Client: Which surface of the target does this nanobody cover? The target is a glutaredoxin domain-containing protein from a flowering plant.

Target sequence: MDKVIMKLASERAVVVFVRSNCGMCHAVTSLLQGELGVNAAVHELDKDPRGRDMERELSRRLGGAAVPAVFVGGSLVGGTNRVMSLHLAGDLVPMLKNAGALWL

Starting nanobody: QWQLVESGGGLVQAGGSLRLSCTASGRSFSPYVDGWYRQTAGNEREWVAFISRSGRTLYADSVKGRFTISRDNAKNTVYLQMNSLKPEDTAVYYCARIEIPRNTVLVKEYWGQGTPVTVSS

Co-folded model of the target and the binder:
Amino acid sequence: MDKVIMKLASERAVVVFVRSNCGMCHAVTSLLQGELGVNAAVHELDKDPRGRDMERELSRRLGGAAVPAVFVGGSLVGGTNRVMSLHLAGDLVPMLKNAGALWL
Amino acid sequence: QWQLVESGGGLVQAGGSLRLSCTASGRSFSPYVDGWYRQTAGNEREWVAFISRSGRTLYADSVKGRFTISRDNAKNTVYLQMNSLKPEDTAVYYCARIEIPRNTVLVKEYWGQGTPVTVSS
């Protein structure tokens, strides 16, 4: 299962795993795509036949809820609380720039 | 070691205002943010707002322009001023502290017991 997640997470500079009916997921994708203008790939677990196994692995790695799970440059950054907290600390935008997801 | 104590919930008519308070008893040795979540029966907790120690804020789209989070660092207290309340704001509101340890994607979450808010039409 780890190989599947890592392959999907490598498709773009930013990949977000979500469920389609998830308010926390919308908050994170709205920040990334709407406010920051990141071209993030969004992968909906509830529409993937492997989704239950992927949720189990993401939940284990995040230590809690499986979605949203944000990958930057192929590396897991975290879920809602960590991504929002990194943004508040001023650390999210530099991370995105270093991964080539934002310019300038 | 530590407790979060909420207060200020209650019943209010639509269009009204409430102010929630959350006091932390203790100190964090890791970077952290404080915030508010809310929950209706049968649903997952919904994030409402975060505030950093330096006073920077972030809001959910559903509350922007109506809610204001603030903090008093001397009292270790966080406030949520809720204006222009709507029936859809009815929920149990939880204060949270999210510690962000270095060198991990994991966070530590500390929660209050919750304070009910009911907005009648």
């Amino acid at each position: 299962m780890d190989k599947v997640i890592m392959k999907l997470a490598s498709e773009r500079a930013v990949v977000v795993f979500v469920r389609s009916n998830c308010g926390m997921c919308h908050a994170v994708t709205s920040l990334l795509q709407g406010e920051l203008g990141v071209n993030a790939a969004v992968h909906e677990l509830d529409k993937d036949p492997r989704g239950r196994d992927m949720e189990r692995e993401l939940s284990r790695r995040l230590g809690g809820a499986a979605v949203p799970a944000v990958f930057v440059g192929g590396s897991l950054v975290g879920g809602t609380n960590r991504v929002m907290s990194l943004h508040l600390a001023g650390d999210l935008v530099p991370m995105l720039k270093n991964a080539g997801a934002l310019w300038l | 070691q530590w407790q979060l104590v909420e207060s200020g919930g209650g019943l209010v008519q639509a269009g009204g205002s409430l102010r929630l308070s959350c006091t932390a008893s203790g100190r964090s040795f890791s970077p952290y943010v404080d915030g508010w979540y809310r929950q209706t029966a049968g649903n997952e907790r919904e994030w409402v707002a975060f505030i950093s120690r330096s006073g920077r804020t972030l809001y959910a789209d559903s509350v922007k322009g109506r809610f204001t989070i603030s903090r008093d660092n001397a009292k270790n207290t966080v406030y949520l001023q809720m204006n222009s309340l709507k029936p859809e704001d009815t929920a149990v509101y939880y204060c949270a502290r999210i510690e962000i340890p270095r060198n991990t994607v994991l966070v530590k979450e500390y929660w209050g017991q919750g304070t009910p808010v009911t907005v009648s039409s």

Consultant: The modelled site is mostly helical, with a short strand and loops alongside. Every effect described here rests on how a predicted interface is rated, so structures and outcomes are computed, not measured. Numbering runs sequentially along each chain, without an antibody scheme. The template is the best design so far.

Client: What does Ile98Tyr, in the binder's CDR3 loop, do?

Consultant: The starting design has no reliable placement on the target, so Ile98 has no contacts to describe. The mutant ranks lower. Its placement is also uncertain, leaving no structural explanation, and the template stays.

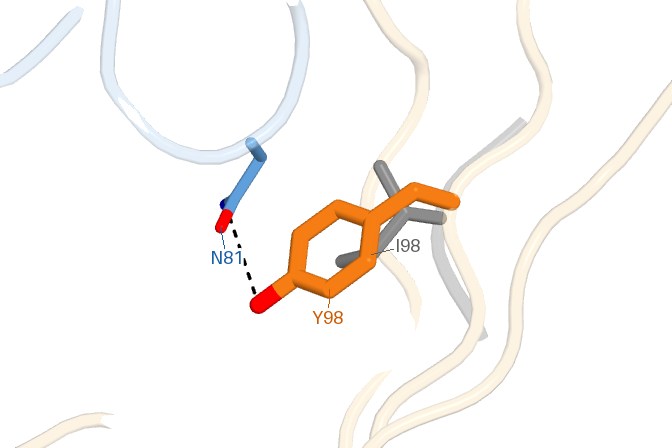
Ile98Tyr near target Asn81, with the old side chain gray, the new one orange and the target blue. These views use one predicted model apiece and draw its polar contacts as dashes; some don't hold up in repeat predictions, and the text doesn't count them.

Client: And Arg53Glu/Val105Pro/Glu109Met?

Consultant: Position 53 is in CDR2 and the others are in CDR3, all without known contacts. The combination is predicted to improve binding and becomes the template. A pose now emerges: Pro105 rests against target Leu76, Met109 grazes target Asn81, and Glu53 makes no consistent contact. Proline may stiffen the loop, but this mutant alone cannot apportion the credit.

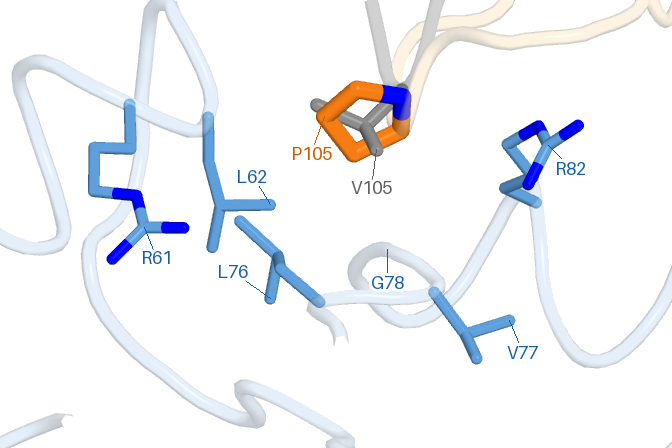
Val105Pro with target Leu62, Leu76, Val77 and their neighbours.

Client: What if Met109Glu restores the original residue there?

Consultant: Met109 only brushes target Asn81, yet the reversal is expected to hurt, so methionine stays. Glu109 hydrogen-bonds to that asparagine, binder Ile98 settles against it, and binder Glu44 gains a salt bridge with target Arg19. However, binder Tyr37 and Val107 lose their packing against Asn81, as does binder Ile100 against target Leu86. That packing may be worth more than the new polar contacts.

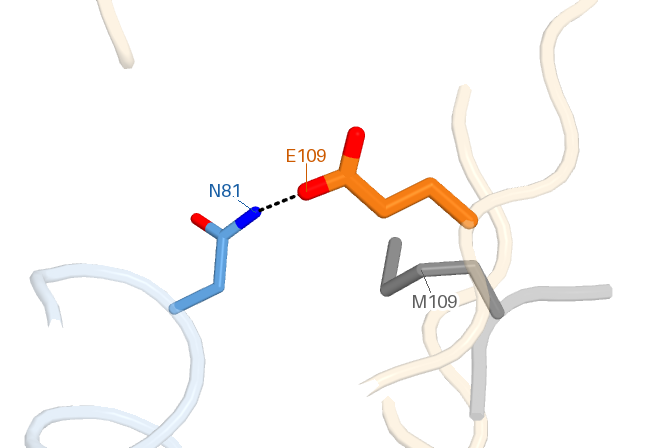
Met109Glu beside target Asn81.

Client: How about Thr57Ser in CDR2?

Consultant: Thr57 lightly touches target Leu88. The mutant ranks about the same and is not adopted. Serine keeps the light touch, suggesting that threonine's methyl group matters little, although binder Trp47 loses its packing against target Met24.

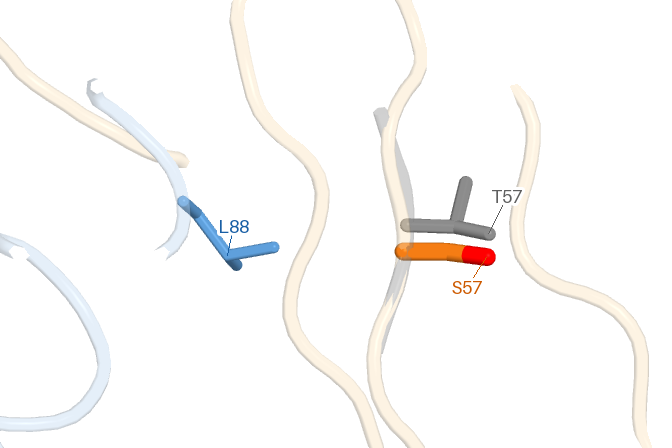
Thr57Ser beside target Leu88.

Client: What happens with Pro101Leu in CDR3?

Consultant: Pro101 hydrogen-bonds through its backbone to target Arg82. Predicted affinity is higher with leucine, which joins the template. That bond persists, while binder Ile100 loses its packing against target Leu86 and binder Leu106 loses a backbone bond to Arg82. The contacts don't explain the gain; perhaps removing proline's ring lets the loop relax.

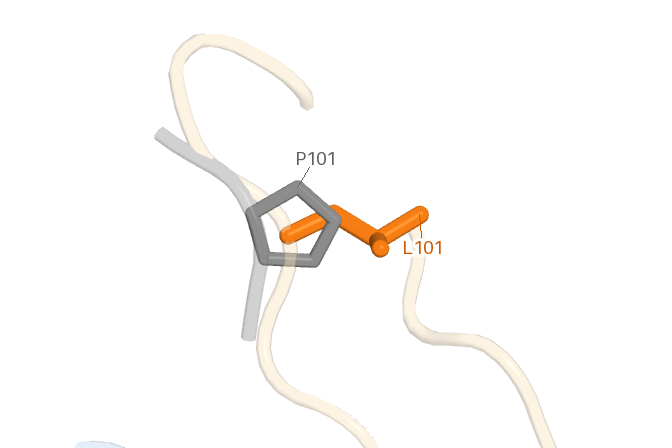
Pro101Leu, with no target residue near enough to draw.

Client: And Ile98Phe/Thr104Ser/Val107Asn, in the same loop?

Consultant: Ile98 grazes target Ser85, while Thr104's backbone bonds to target Arg82 and Val107 lies against that arginine. This mutant is far less likely to bind, by the model, and is dropped. Phe98 brushes target Asn81, and Ser104 keeps the backbone bond. Asn107 still lies against Arg82 and hydrogen-bonds to it, to Ser85 and to Asn81's backbone. Those bonds may not repay the cost of stripping water from an amide, though any of the replacements could be responsible.

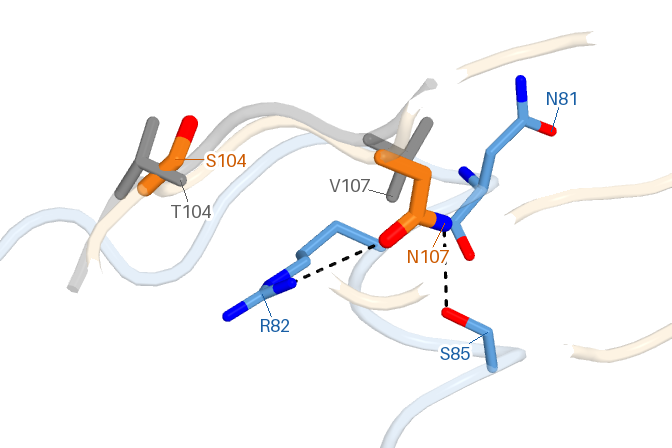
Val107Asn and Thr104Ser with target Asn81, Arg82 and Ser85.

Client: What about Ser52Phe in CDR2?

Consultant: Ser52 sits against target Leu88. The replacement is predicted to impair binding severely, so serine stays. The mutant cannot be placed with confidence. A phenyl ring ordinarily suits a leucine neighbour, but there is probably too little room here.

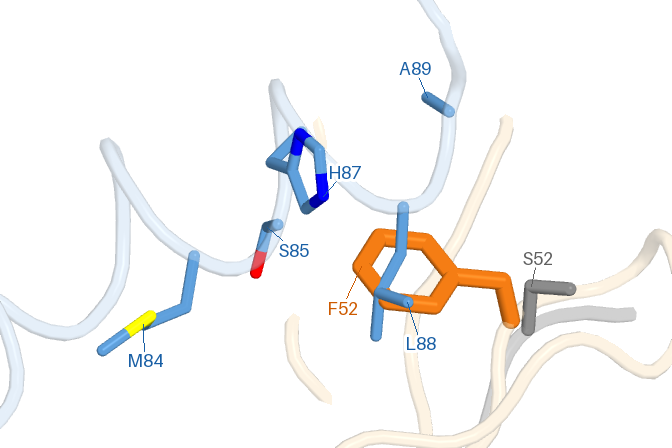
Ser52Phe, overlaid on the template's pose, with target Met84, Ser85, His87, Leu88 and Ala89.

Client: How does Ile51Tyr/Ser52Gly/Ile100Val fare?

Consultant: In CDR2, Ile51 skims target Leu88 and Ser52 presses against it; in CDR3, Ile100 rests on target Ser85. The mutant ranks lower, leaving the template unchanged. Tyr51 has no lasting contact, Gly52 only grazes Leu88, and Val100 only skims target Arg82, Ser85 and Leu86. Shortening two side chains plausibly loosens the fit, but their effects cannot be separated from the tyrosine's.

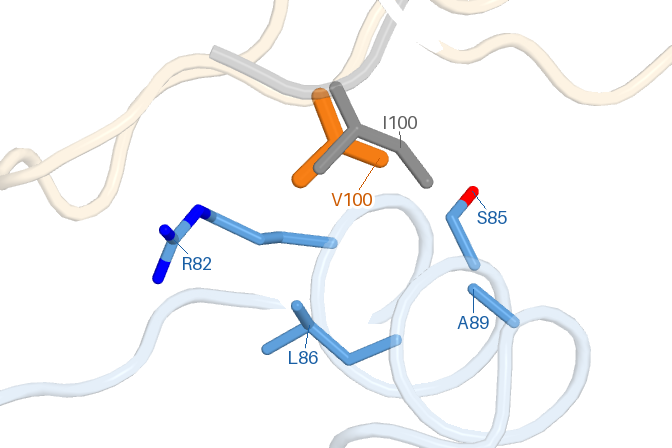
Ile100Val with target Arg82, Ser85, Leu86 and Ala89.

Client: What does Val33Ser do in CDR1?

Consultant: Val33 nestles against target Ser85 and Leu88. Predicted affinity is much lower with serine, so valine is retained. Ser33 hardly reaches either residue. Being smaller and polar, it probably cannot cover the leucine as valine's branched hydrocarbon does.

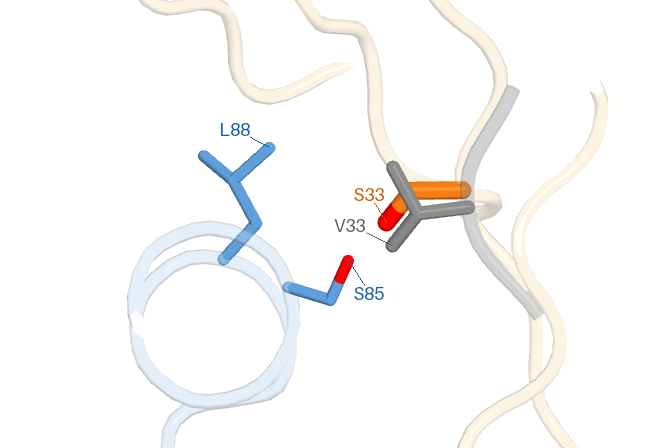
Val33Ser with target Ser85 and Leu88.

Client: And Val33Lys/Thr57Tyr/Ile100Val, across all three loops?

Consultant: Val33 and Ile100 share target Ser85, and Val33 also meets target Leu88, which Thr57 brushes. The combination is expected to hurt greatly and is set aside. No dependable pose remains. A long, charged lysine seems ill suited to valine's snug spot, but the blame cannot be pinned on it alone.

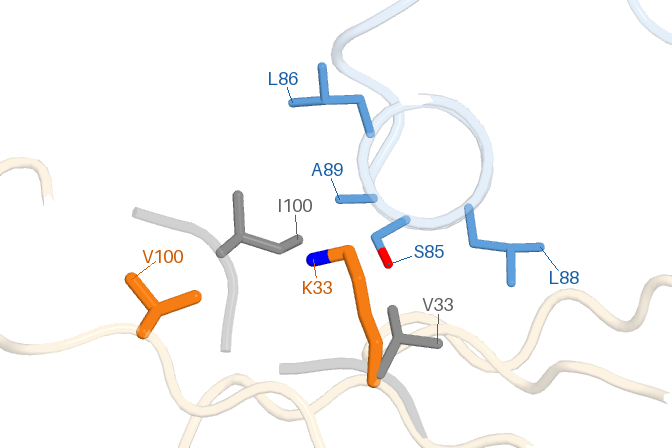
Val33Lys and Ile100Val, overlaid on the template's pose, with target Ser85, Leu86, Leu88 and Ala89.

Client: What about Phe50Tyr/Ser52Thr/Arg56Gly in CDR2?

Consultant: All three original residues lie against target Leu88. Phe50 also covers target Met84, and Arg56 hydrogen-bonds to Leu88's backbone. The mutant ranks far lower, and the template stands. Its placement is uncertain, so new contacts are unknown. Adding a hydroxyl and a methyl while deleting arginine's side chain may disrupt the fit around the leucine.

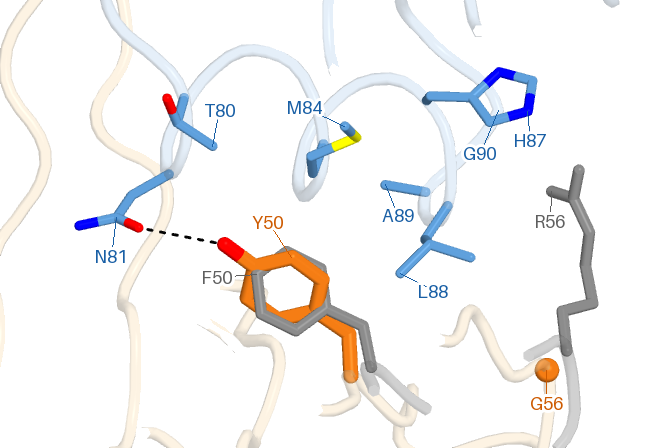
Phe50Tyr and Arg56Gly with target Met84, His87, Leu88 and nearby residues.

Client: What if Pro105Val puts valine back in CDR3?

Consultant: Pro105 leans on target Leu76, in the strand. The reversal is predicted to impair binding, so proline stays. Valine contacts both Leu76 and target Val77, and binder Lys64 gains a salt bridge with target Glu35. Since the extra contacts don't account for the result, proline's value may lie in restraining the loop.

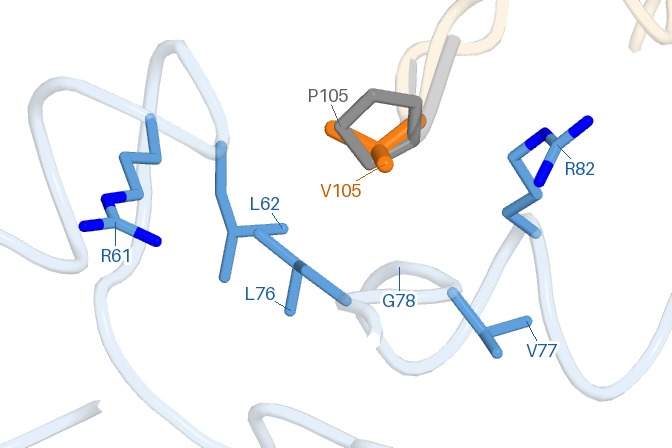
Pro105Val with target Leu62, Leu76, Val77 and their neighbours.

Client: How about Leu58Thr in CDR2?

Consultant: Leu58 lies across target Met84 and Leu88. With threonine, the nanobody is much less likely to bind, by the model, and leucine is kept. The mutant has no trustworthy pose. Those target residues sit about a helical turn apart and form a hydrophobic patch, for which threonine is probably too short and polar.

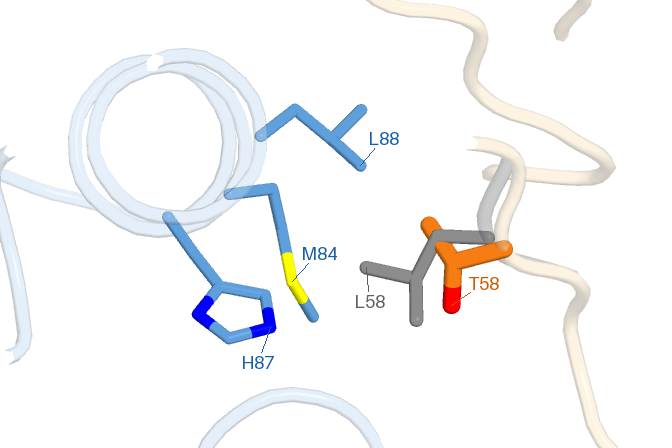
Leu58Thr, overlaid on the template's pose, with target Met84, His87 and Leu88.

Client: And Thr104Trp in CDR3?

Consultant: Thr104 uses its backbone to bond to target Arg82. Predicted affinity is far lower with tryptophan, which is not carried forward. The bond survives, so the contacts offer no explanation. The bulky ring might disturb the loop's own shape.

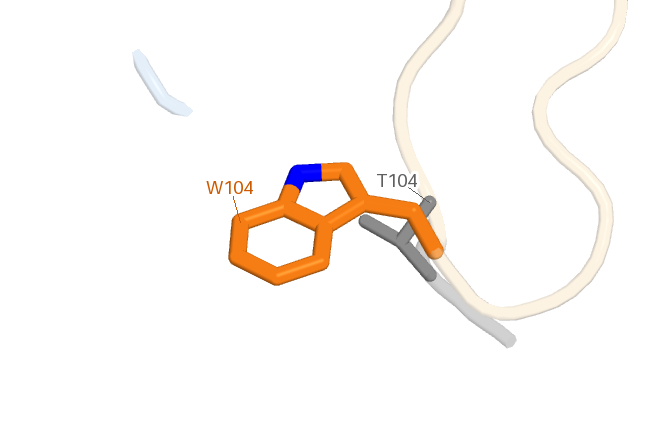
Thr104Trp, with no target residue close enough to show.

Client: What comes of Phe50Tyr/Ile100Thr/Met109Leu?

Consultant: In this template, Phe50 covers target Met84 and Leu88, Ile100 meets target Ser85, and Met109 rests against target Asn81. Together the replacements are expected to hurt badly, and none is kept. Tyr50 retains the ring's packing and adds a hydrogen bond to Asn81, but Thr100 only grazes target Arg82 and Ser85, and Leu109 scarcely reaches Asn81. Looser CDR3 packing is a plausible cause, though the tyrosine may contribute.

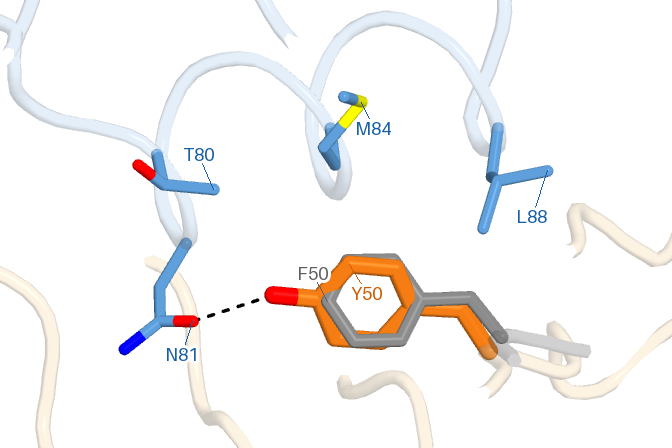
Phe50Tyr with target Thr80, Asn81, Met84 and Leu88.

Client: What does Leu106Gln do in CDR3?

Consultant: Leu106 sits against target Leu62. The mutant ranks higher and becomes the template. Glutamine keeps that contact, extends to target Gly63 and hydrogen-bonds to the backbone of target Arg61. It probably suits this helix end because its methylene groups can pack while its amide satisfies an exposed backbone group.

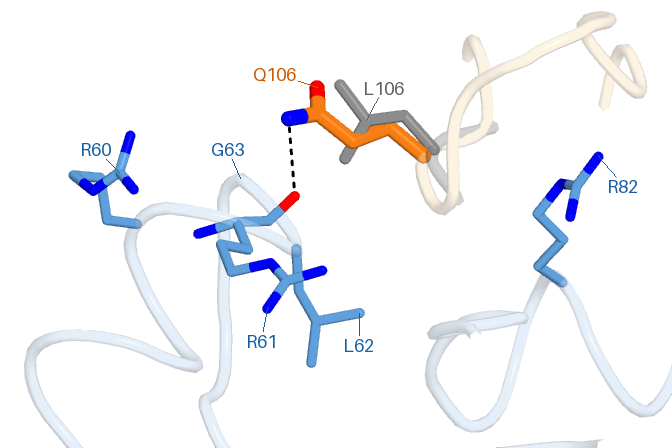
Leu106Gln with target Arg60, Arg61, Leu62, Gly63 and Arg82.

Client: Which design is best overall?

Consultant: The one carrying Arg53Glu/Pro101Leu/Val105Pro/Leu106Gln/Glu109Met. It ranks far higher than the start, with moderate confidence in its predicted interface.

Final nanobody: QWQLVESGGGLVQAGGSLRLSCTASGRSFSPYVDGWYRQTAGNEREWVAFISESGRTLYADSVKGRFTISRDNAKNTVYLQMNSLKPEDTAVYYCARIEILRNTPQVKMYWGQGTPVTVSS

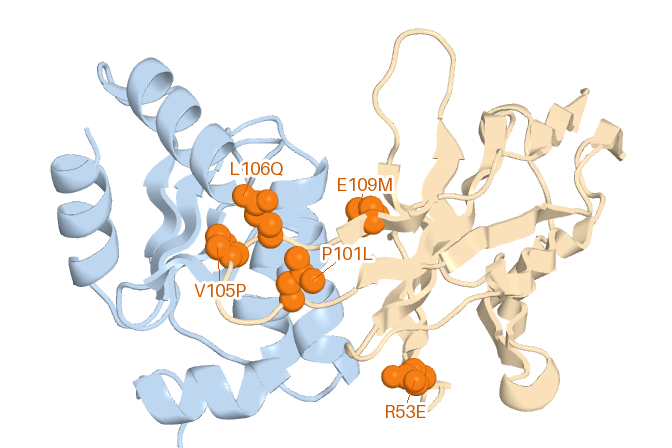
The final complex, with the target pale blue, the binder pale orange and side chains that differ from the start as orange spheres.

Client: So what does this target want from a binder?

Consultant: The predictions favor a close hydrophobic cover over target Met84 and Leu88, supplied by binder Val33, Phe50 and Leu58. Beside them, a small Ser52 fits, and Arg56 bonds to the backbone of target His87 and Leu88. From the binder's framework, Tyr37 bonds to target Asn81 and Trp47 meets target Met24.

In CDR3, they favor Ile100 against target Ser85, Val107 against target Asn81 and Arg82, and backbone bonds from Leu101 and Thr104 to that arginine. They also prefer rigid Pro105 over target Leu76, an amide at 106 that reaches target Arg61's backbone, and methionine over glutamate at 109. Glu53's own contribution is unknown.

They disfavor small polar side chains at binder positions 33 and 58, and bulky rings at 52 and 104. Added hydrogen bonds or salt bridges are no guarantee of higher predicted affinity, especially where existing packing is lost.